Interviewer: The target is a bacterial NUDIX hydrolase: MGIHDTFRFGAHAMIFNHENQVLLLKRTYGNKGWSLPGGAVDPGETIHQALFRECKEELGIDVMHPILIGIYYHSKINTQAAIFRCEIPEDAKIVLSTEHLDLKWFDLAALSESQRIRAEDALHFQGQVLSRTF

The starting nanobody is: DVQLVESGGGLVQAGGSLRLSCAASGFTVNDYNMYWGRQAPGKGREWVSGIQARSSITAYAKSVKGRFTISRDNAKNTLYLQMNNLKPEDTALYYCARNVKGRPDDYYWGQGTQVTVSS

The two are predicted to dock like this:
């Protein structure tokens, strides 16, 4: 292990509504599961730039006030995921990209364990950036 | 009992408009995330649009962007879908939906209203 070892890196938006439900999107590809808006960080961009680019592509809107909550290592896919708590406009009109089939607001209790832990971290964020392994 | 009754479907030529209604009973529409979906013959269900509980936030599938508008009338406890510039590929059974509390992949569905768009 050295400085030449690589990780995949992603940036994703944790967006709550007034009911503290989390916005998830259903993918058209892969396992076709529910995931946060976001995606891979491309060479040459910061994690904030990737967040804004992916959210614009996937939701058709500009997310606001990103707060980095934590960087989470997902061991099965060798991925570091930067999770940002974000806001969207009160009157947002979301338009899904062709990469997604569905959009849904999830109760925290309905999330997978890893997604719920990340959502709870974001909801209760006290200013100290977290890291966890999944 | 939760009931959802859709109406307003029909036969329309391409380029035309229809407004669908979903009369809800047994719950207050404004308290729930509400959805429109559709199912074309021989295809699976497709999510079309959603409106968030107690807010103005709406969401749309890319295929209906700029053509469809979801809304609700809280006084009538009714959900609407205004469909403009209709295309033959919009032909489907349209139904409204509400989530089942505590079960994220389950919905209460209406019976649906047929929309047929001729070329």
């Amino acid at each position: 292990m050295g400085i030449h070892d690589t990780f995949r890196f992603g940036a994703h938006a944790m967006i709550f509504n007034h009911e503290n439900q989390v916005l998830l999107l259903k993918r058209t590809y892969g396992n076709k599961g529910w995931s946060l808006p976001g995606g891979a960080v491309d060479p040459g961009e910061t994690i904030h730039q990737a967040l804004f680019r992916e959210c614009k592509e996937e939701l058709g809107i500009d997310v606001m006030h990103p707060i980095l909550i934590g960087i989470y290592y997902h061991s099965k896919i060798n991925t570091q995921a930067a999770i940002f708590r974000c806001e969207i406009p009160e009157d947002a009109k979301i338009v899904l990209s062709t990469e997604h089939l569905d959009l849904k607001w999830f109760d925290l209790a309905a999330l997978s364990e890893s997604q719920r832990i990340r959502a709870e971290d974001a909801l209760h964020f006290q200013g100290q950036v977290l890291s966890r392994t999944f | 009992d939760v009931q959802l009754v859709e109406s307003g479907g029909g036969l329309v030529q391409a380029g035309g408009s229809l407004r669908l209604s979903c009369a809800a009973s047994g719950f207050t529409v404004n308290d729930y995330n509400m959805y429109w979906g559709r199912q074309a013959p021989g295809k699976g269900r497709e999510w079309v649009s959603g409106i968030q509980a107690r807010s103005s936030i709406t969401a749309y599938a890319k295929s209906v962007k700029g053509r469809f508008t979801i809304s609700r009338d809280n006084a009538k406890n009714t959900l609407y879908l205004q469909m403009n510039n209709l295309k033959p590929e919009d032909t489907a059974l349209y139904y409204c939906a509400r989530n089942v509390k505590g079960r994220p992949d389950d919905y209460y569905w209406g019976q649906g209203t047929q929309v047929t768009v001729s070329s």

Designer: All structures and binding outcomes here are computed predictions, not measurements.

Interviewer: Numbering each chain sequentially, the first round is R103Y in the binder's CDR3. The arginine only grazes target K104. How does tyrosine fare?

Designer: It scores below the starting sequence, which remains the parent. The variant has no reliably predicted pose, and the arginine's faint contact doesn't explain the drop.

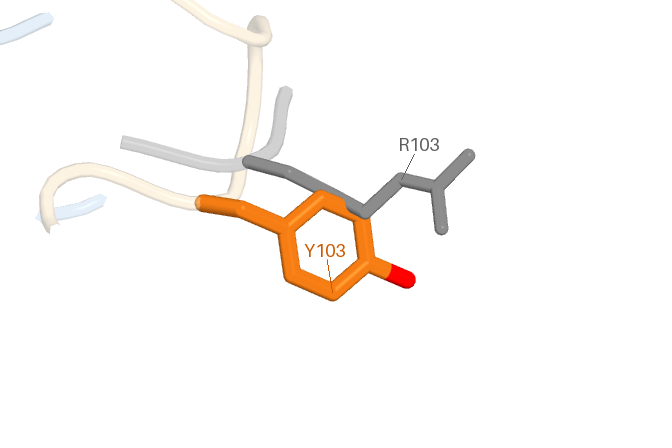
R103Y, with the old side chain gray and the new one orange; target residues, blue in close-ups, are too distant to appear here. The close-ups each come from a single predicted structure, whose polar contacts are dashed; the text counts only contacts that most of the models share.

Interviewer: In CDR2, S56 rests against target D91. What happens with S56N?

Designer: It ranks worse, and the binder can't be placed with confidence. Perhaps the larger asparagine is harder to accommodate beside that target loop.

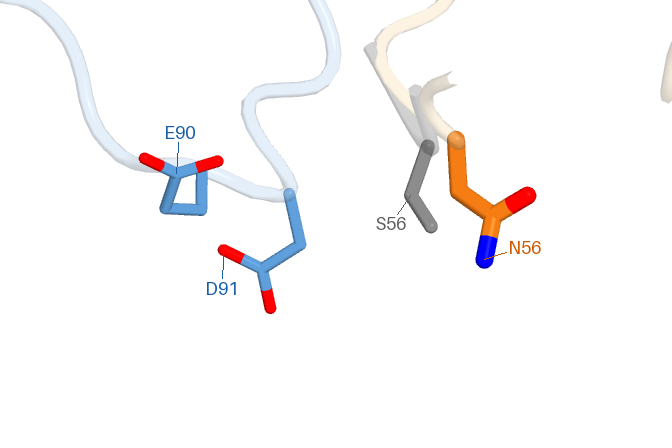
S56N laid onto the parent's pose, with target E90 and D91.

Interviewer: Q52, also in CDR2, lies against target N17 and W105 and hydrogen-bonds to both. What about Q52F?

Designer: That comes out ahead in the prediction and becomes the parent sequence. Phenylalanine gives up the hydrogen bonds and packs against target L103 and W105, a nonpolar patch that probably suits a ring better than an amide. Elsewhere, binder P104 gains contact with target W34, while binder N33 and W47 lose theirs with target W105 and D102, respectively.

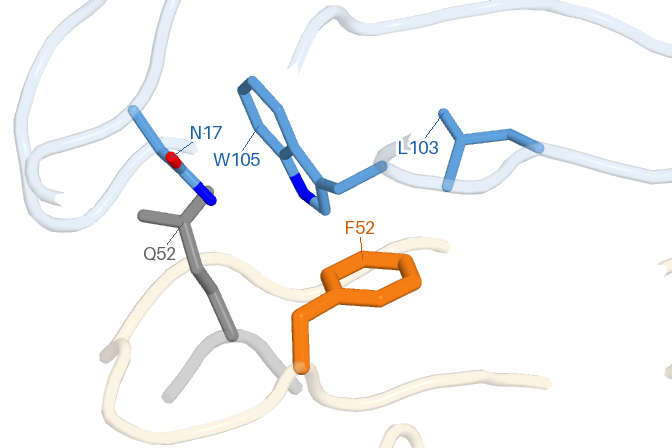
Q52F with target N17, L103 and W105.

Interviewer: P104 in CDR3 now sits against target W34 and F106, with a backbone hydrogen bond to target K104. How does P104L do?

Designer: It scores far below the parent and yields no dependable pose. Leucine is hydrophobic too, so the trouble may be its greater reach or the loss of proline's hold on the backbone.

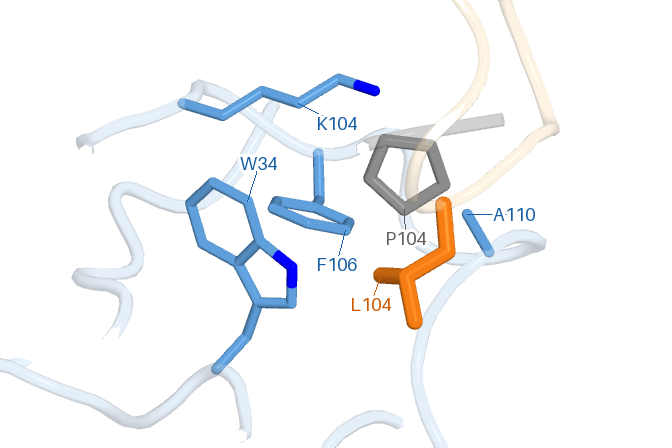
P104L with target W34, K104, F106 and A110.

Interviewer: And P104Y, putting an aromatic side chain where proline meets those two target rings?

Designer: The calculation strongly disfavors it. Aromatic rings can stack, but no trustworthy pose emerges to suggest they do here. Tyrosine may be too bulky for the space.

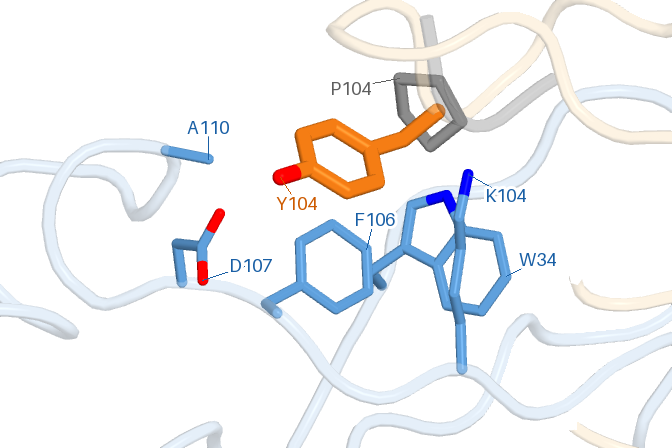
P104Y with target W34, K104, F106, D107 and A110.

Interviewer: Back in CDR2, I57 nestles against target I88, I94 and W105. What does I57L do?

Designer: It ranks worse. Leucine keeps those partners, adds target A92 and makes a backbone hydrogen bond with target E90, while binder W47 regains its bond to target D102. The contacts don't account for the result. Isoleucine branches closer to the backbone, which may better suit this extended stretch.

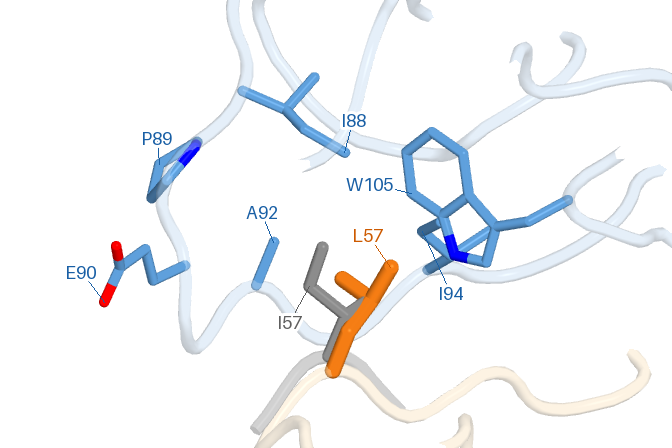
I57L with target I88, E90, A92, I94 and W105.

Interviewer: What if that isoleucine, in the same hydrophobic cluster, undergoes the mutation I57P?

Designer: The variant comes out far behind in the prediction. Proline touches target I88 and E90 but no longer I94 or W105. Binder N33 and W47 recover some packing, while S56 loses target D91 and P104 loses target W34. Proline probably leaves the cluster underfilled, and may strain the backbone next to binder T58, which pairs with the target's main chain.

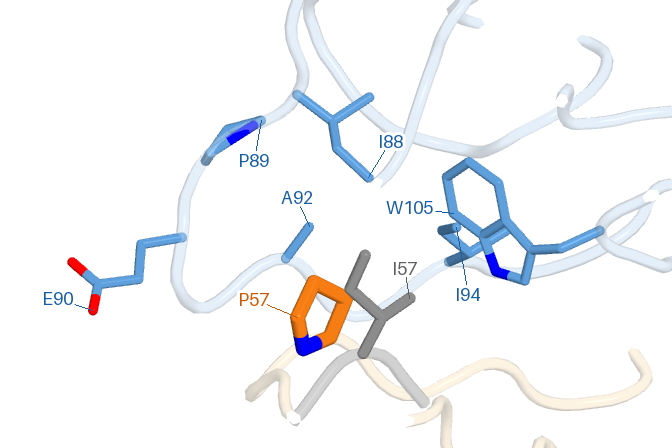
I57P with target I88, E90, I94 and W105.

Interviewer: The next round is P104I, replacing the CDR3 proline that lies on target W34 and F106. Where does it rank?

Designer: Far worse than the parent, with no convincing placement on the target. As with leucine and tyrosine, I suspect crowding, a change in loop shape, or both.

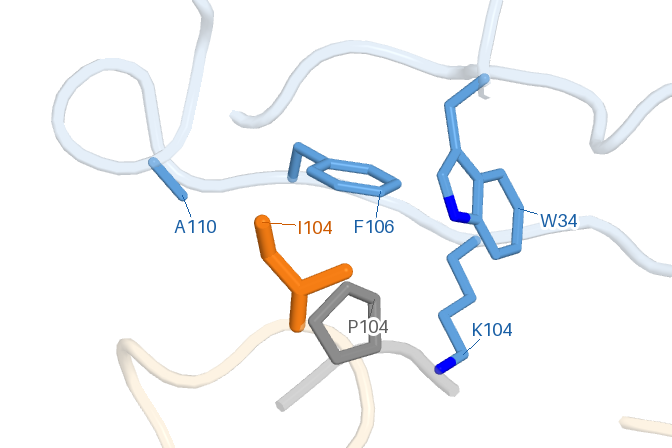
P104I with target W34, K104, F106 and A110.

Interviewer: A53 in CDR2 has no lasting contact with the target. What comes of A53P?

Designer: It is favored by the calculation and joins Q52F in the parent sequence. Proline makes no steady contact either, but binder Y35 gains hydrogen bonds to target K104 and the L103 backbone, and binder W47 gains one to target D102. The effect looks indirect: proline may hold CDR2 in a shape that seats the binder better.

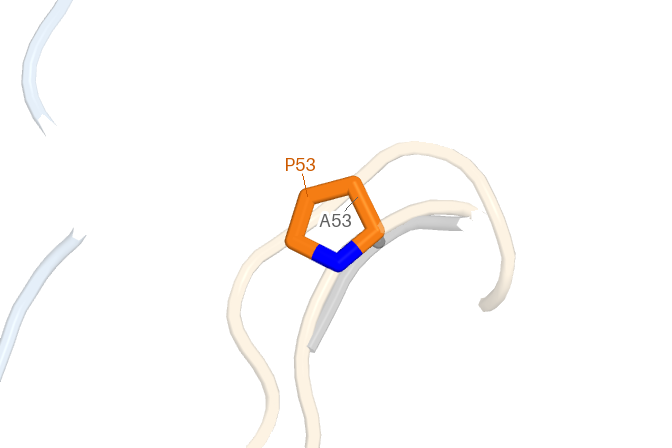
A53P, with no target residue near enough to be drawn.

Interviewer: Its neighbor F52 covers target L103 and W105. How does F52M compare?

Designer: It scores below the new parent. Methionine reaches the same two residues, but contacts shift around it: binder A59 picks up target L103, for instance, while I57 loses target I94 and Y35 loses its bond to target K104. A flexible chain probably covers this patch less well than a flat, rigid ring.

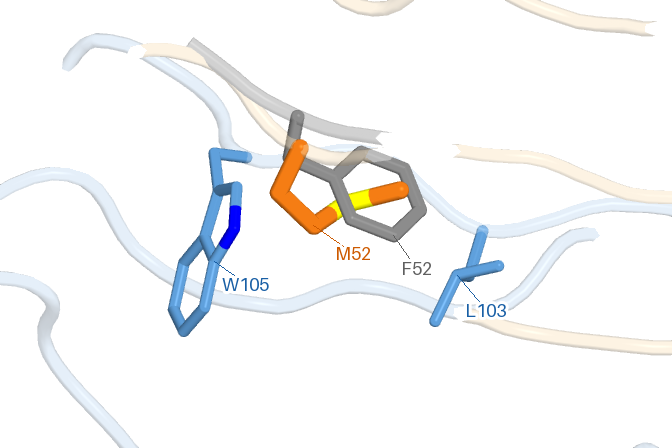
F52M with target L103 and W105.

Interviewer: D105 in CDR3 forms a salt bridge with target K26 and a hydrogen bond to target W34. What about D105P?

Designer: That is heavily disfavored by the calculation. The new proline lies against target W34, K104 and F106, but both polar links are gone, and binder P104 loses its packing on the two aromatics. Binder R103 gains a bond to the backbone of target A110, while Y35 loses its bond to target K104. Removing the charge and displacing the neighboring proline likely both contribute.

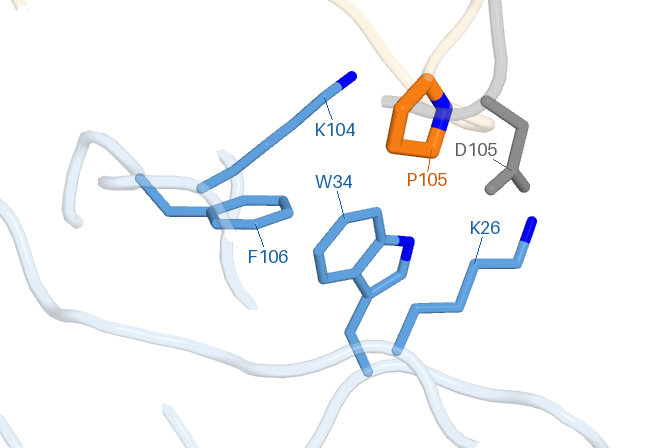
D105P with target K26, W34, K104 and F106.

Interviewer: In the current parent, binder P104 touches target W34, K104 and F106. How does P104S turn out?

Designer: It ranks worse, though the drop is smaller than for the bulkier replacements. Serine still touches target W34 and F106 and has a backbone hydrogen bond to K104. Binder I57 loses target W105, and Y35 its bond to target K104. A small residue seems to fit, but presumably lacks proline's rigidity and nonpolar surface.

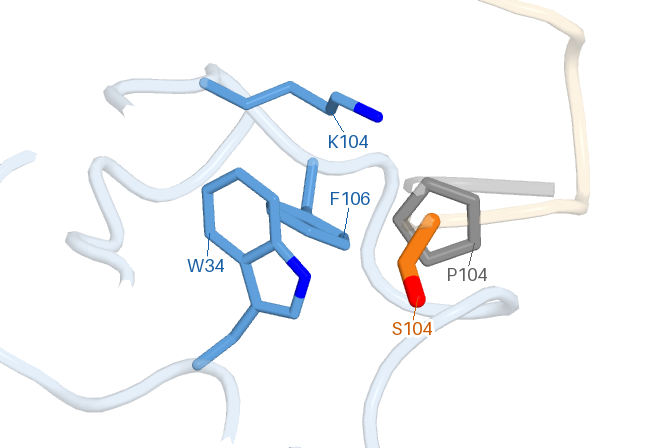
P104S with target W34, K104 and F106.

Interviewer: Y107 in CDR3 hydrogen-bonds to target D102 and K104 and leans on that lysine. What is the effect of Y107N?

Designer: It falls far behind in the prediction. Asparagine only brushes target K104, and binder Y35 loses its bond to that residue too. An amide can form hydrogen bonds, but this one is probably too short to reach, and it has no ring to lay along the lysine.

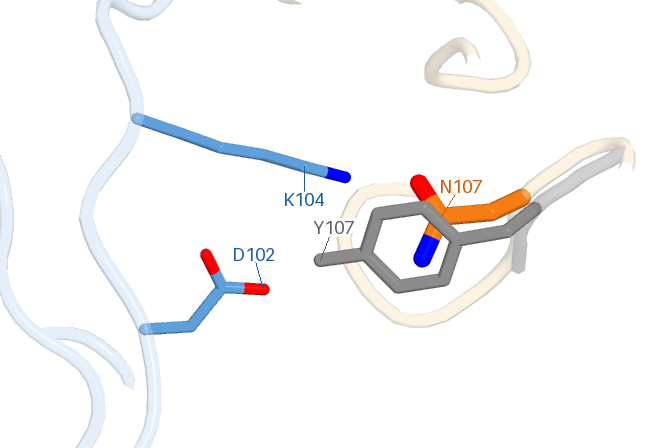
Y107N with target D102 and K104.

Interviewer: Returning to the binder's phenylalanine on target L103 and W105, what does F52S give?

Designer: A variant that scores below the parent. Serine touches and hydrogen-bonds to target W105, which binder P53 now contacts too, but it doesn't reach L103. Binder I57 loses target I94, and Y35 and Y107 lose their bonds to target K104. The new hydrogen bond apparently can't make up for the ring's hydrophobic coverage.

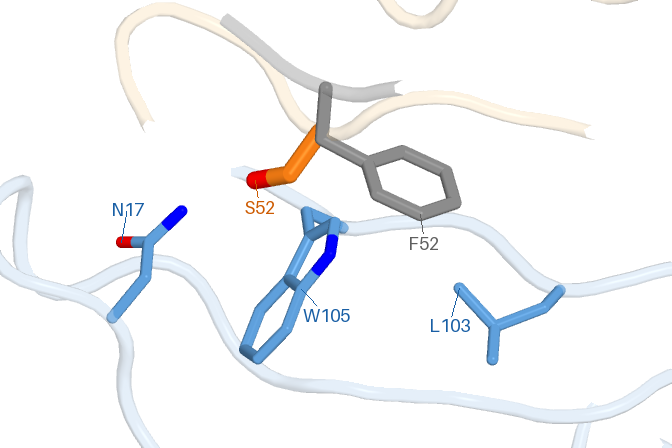
F52S with target N17, L103 and W105.

Interviewer: N99 in CDR3 makes only glancing contact with target K104. And N99D?

Designer: It scores above the parent and is carried forward. Aspartate settles against target K104, although binder Y35 loses its hydrogen bond to that lysine. The side chain is nearly the same size but now negative, so attraction to the lysine is a plausible reason, even though no salt bridge is predicted.

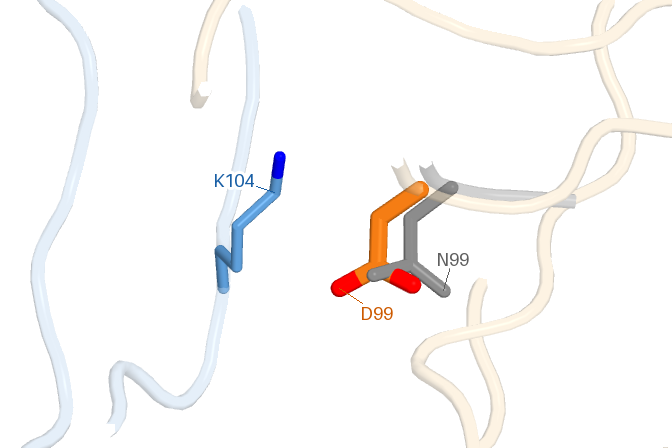
N99D with target K104.

Interviewer: Y35 in CDR1 hydrogen-bonds to the backbone of target L103. How does Y35N fare?

Designer: It ranks worse, so tyrosine stays. Asparagine loses that bond and just skims target D102. Binder W47 and A59 gain packing on target L103, but W47 loses its bond to target D102, and binder N33 its contacts with target K104 and W105. Tyrosine's length probably matters for reaching the target's backbone.

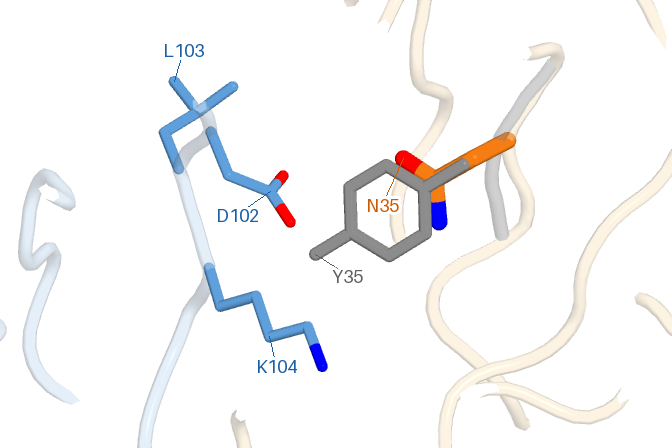
Y35N with target D102, L103 and K104.

Interviewer: Which design ranks best overall?

Designer: The one carrying Q52F, A53P and N99D. It comes out far ahead of the start in the prediction, and its interface is modelled with confidence.

Its sequence is: DVQLVESGGGLVQAGGSLRLSCAASGFTVNDYNMYWGRQAPGKGREWVSGIFPRSSITAYAKSVKGRFTISRDNAKNTLYLQMNNLKPEDTALYYCARDVKGRPDDYYWGQGTQVTVSS

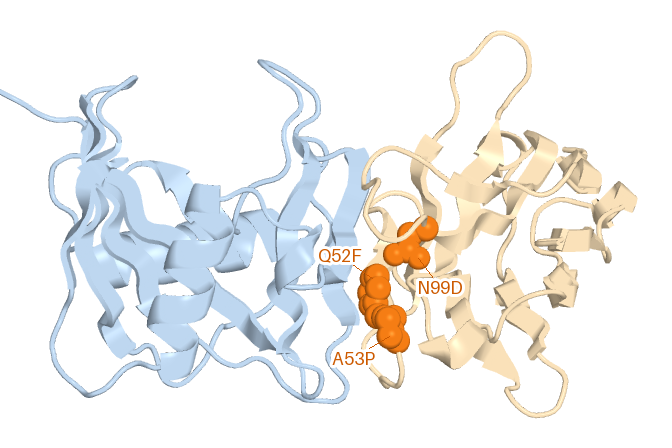
The whole final complex, with the target pale blue, the binder pale orange and the side chains that differ from the start as orange spheres.

Interviewer: So what does this target want from a binder?

Designer: The predictions favor backbone pairing flanked by well-fitted hydrophobic side chains. Binder T58 and Y60 pair with the target's main chain at A92, I94 and L96, and framework W47 lies on target L96 and D102, though no round varies these. Nearby, an aromatic ring at binder position 52 covers target L103 and W105, and isoleucine at 57 fills in against target I88, I94 and W105. Proline at 53 seems to help through loop shape.

Around target K104, the calculation prefers an acidic residue at binder position 99 and long, hydrogen-bonding tyrosines at 35 and 107. It also favors a compact proline at binder 104, against target W34 and F106, followed by an aspartate that pairs with target K26.

The largest predicted penalties come from bulkier residues at binder 104, proline at 57 or 105, and shortening Y107 to asparagine. Flexible or polar replacements at 52 are also disfavored, as are I57L, Y35N, S56N and R103Y. On this surface, the predictions appear to reward matching shape and charge more than simply adding contacts.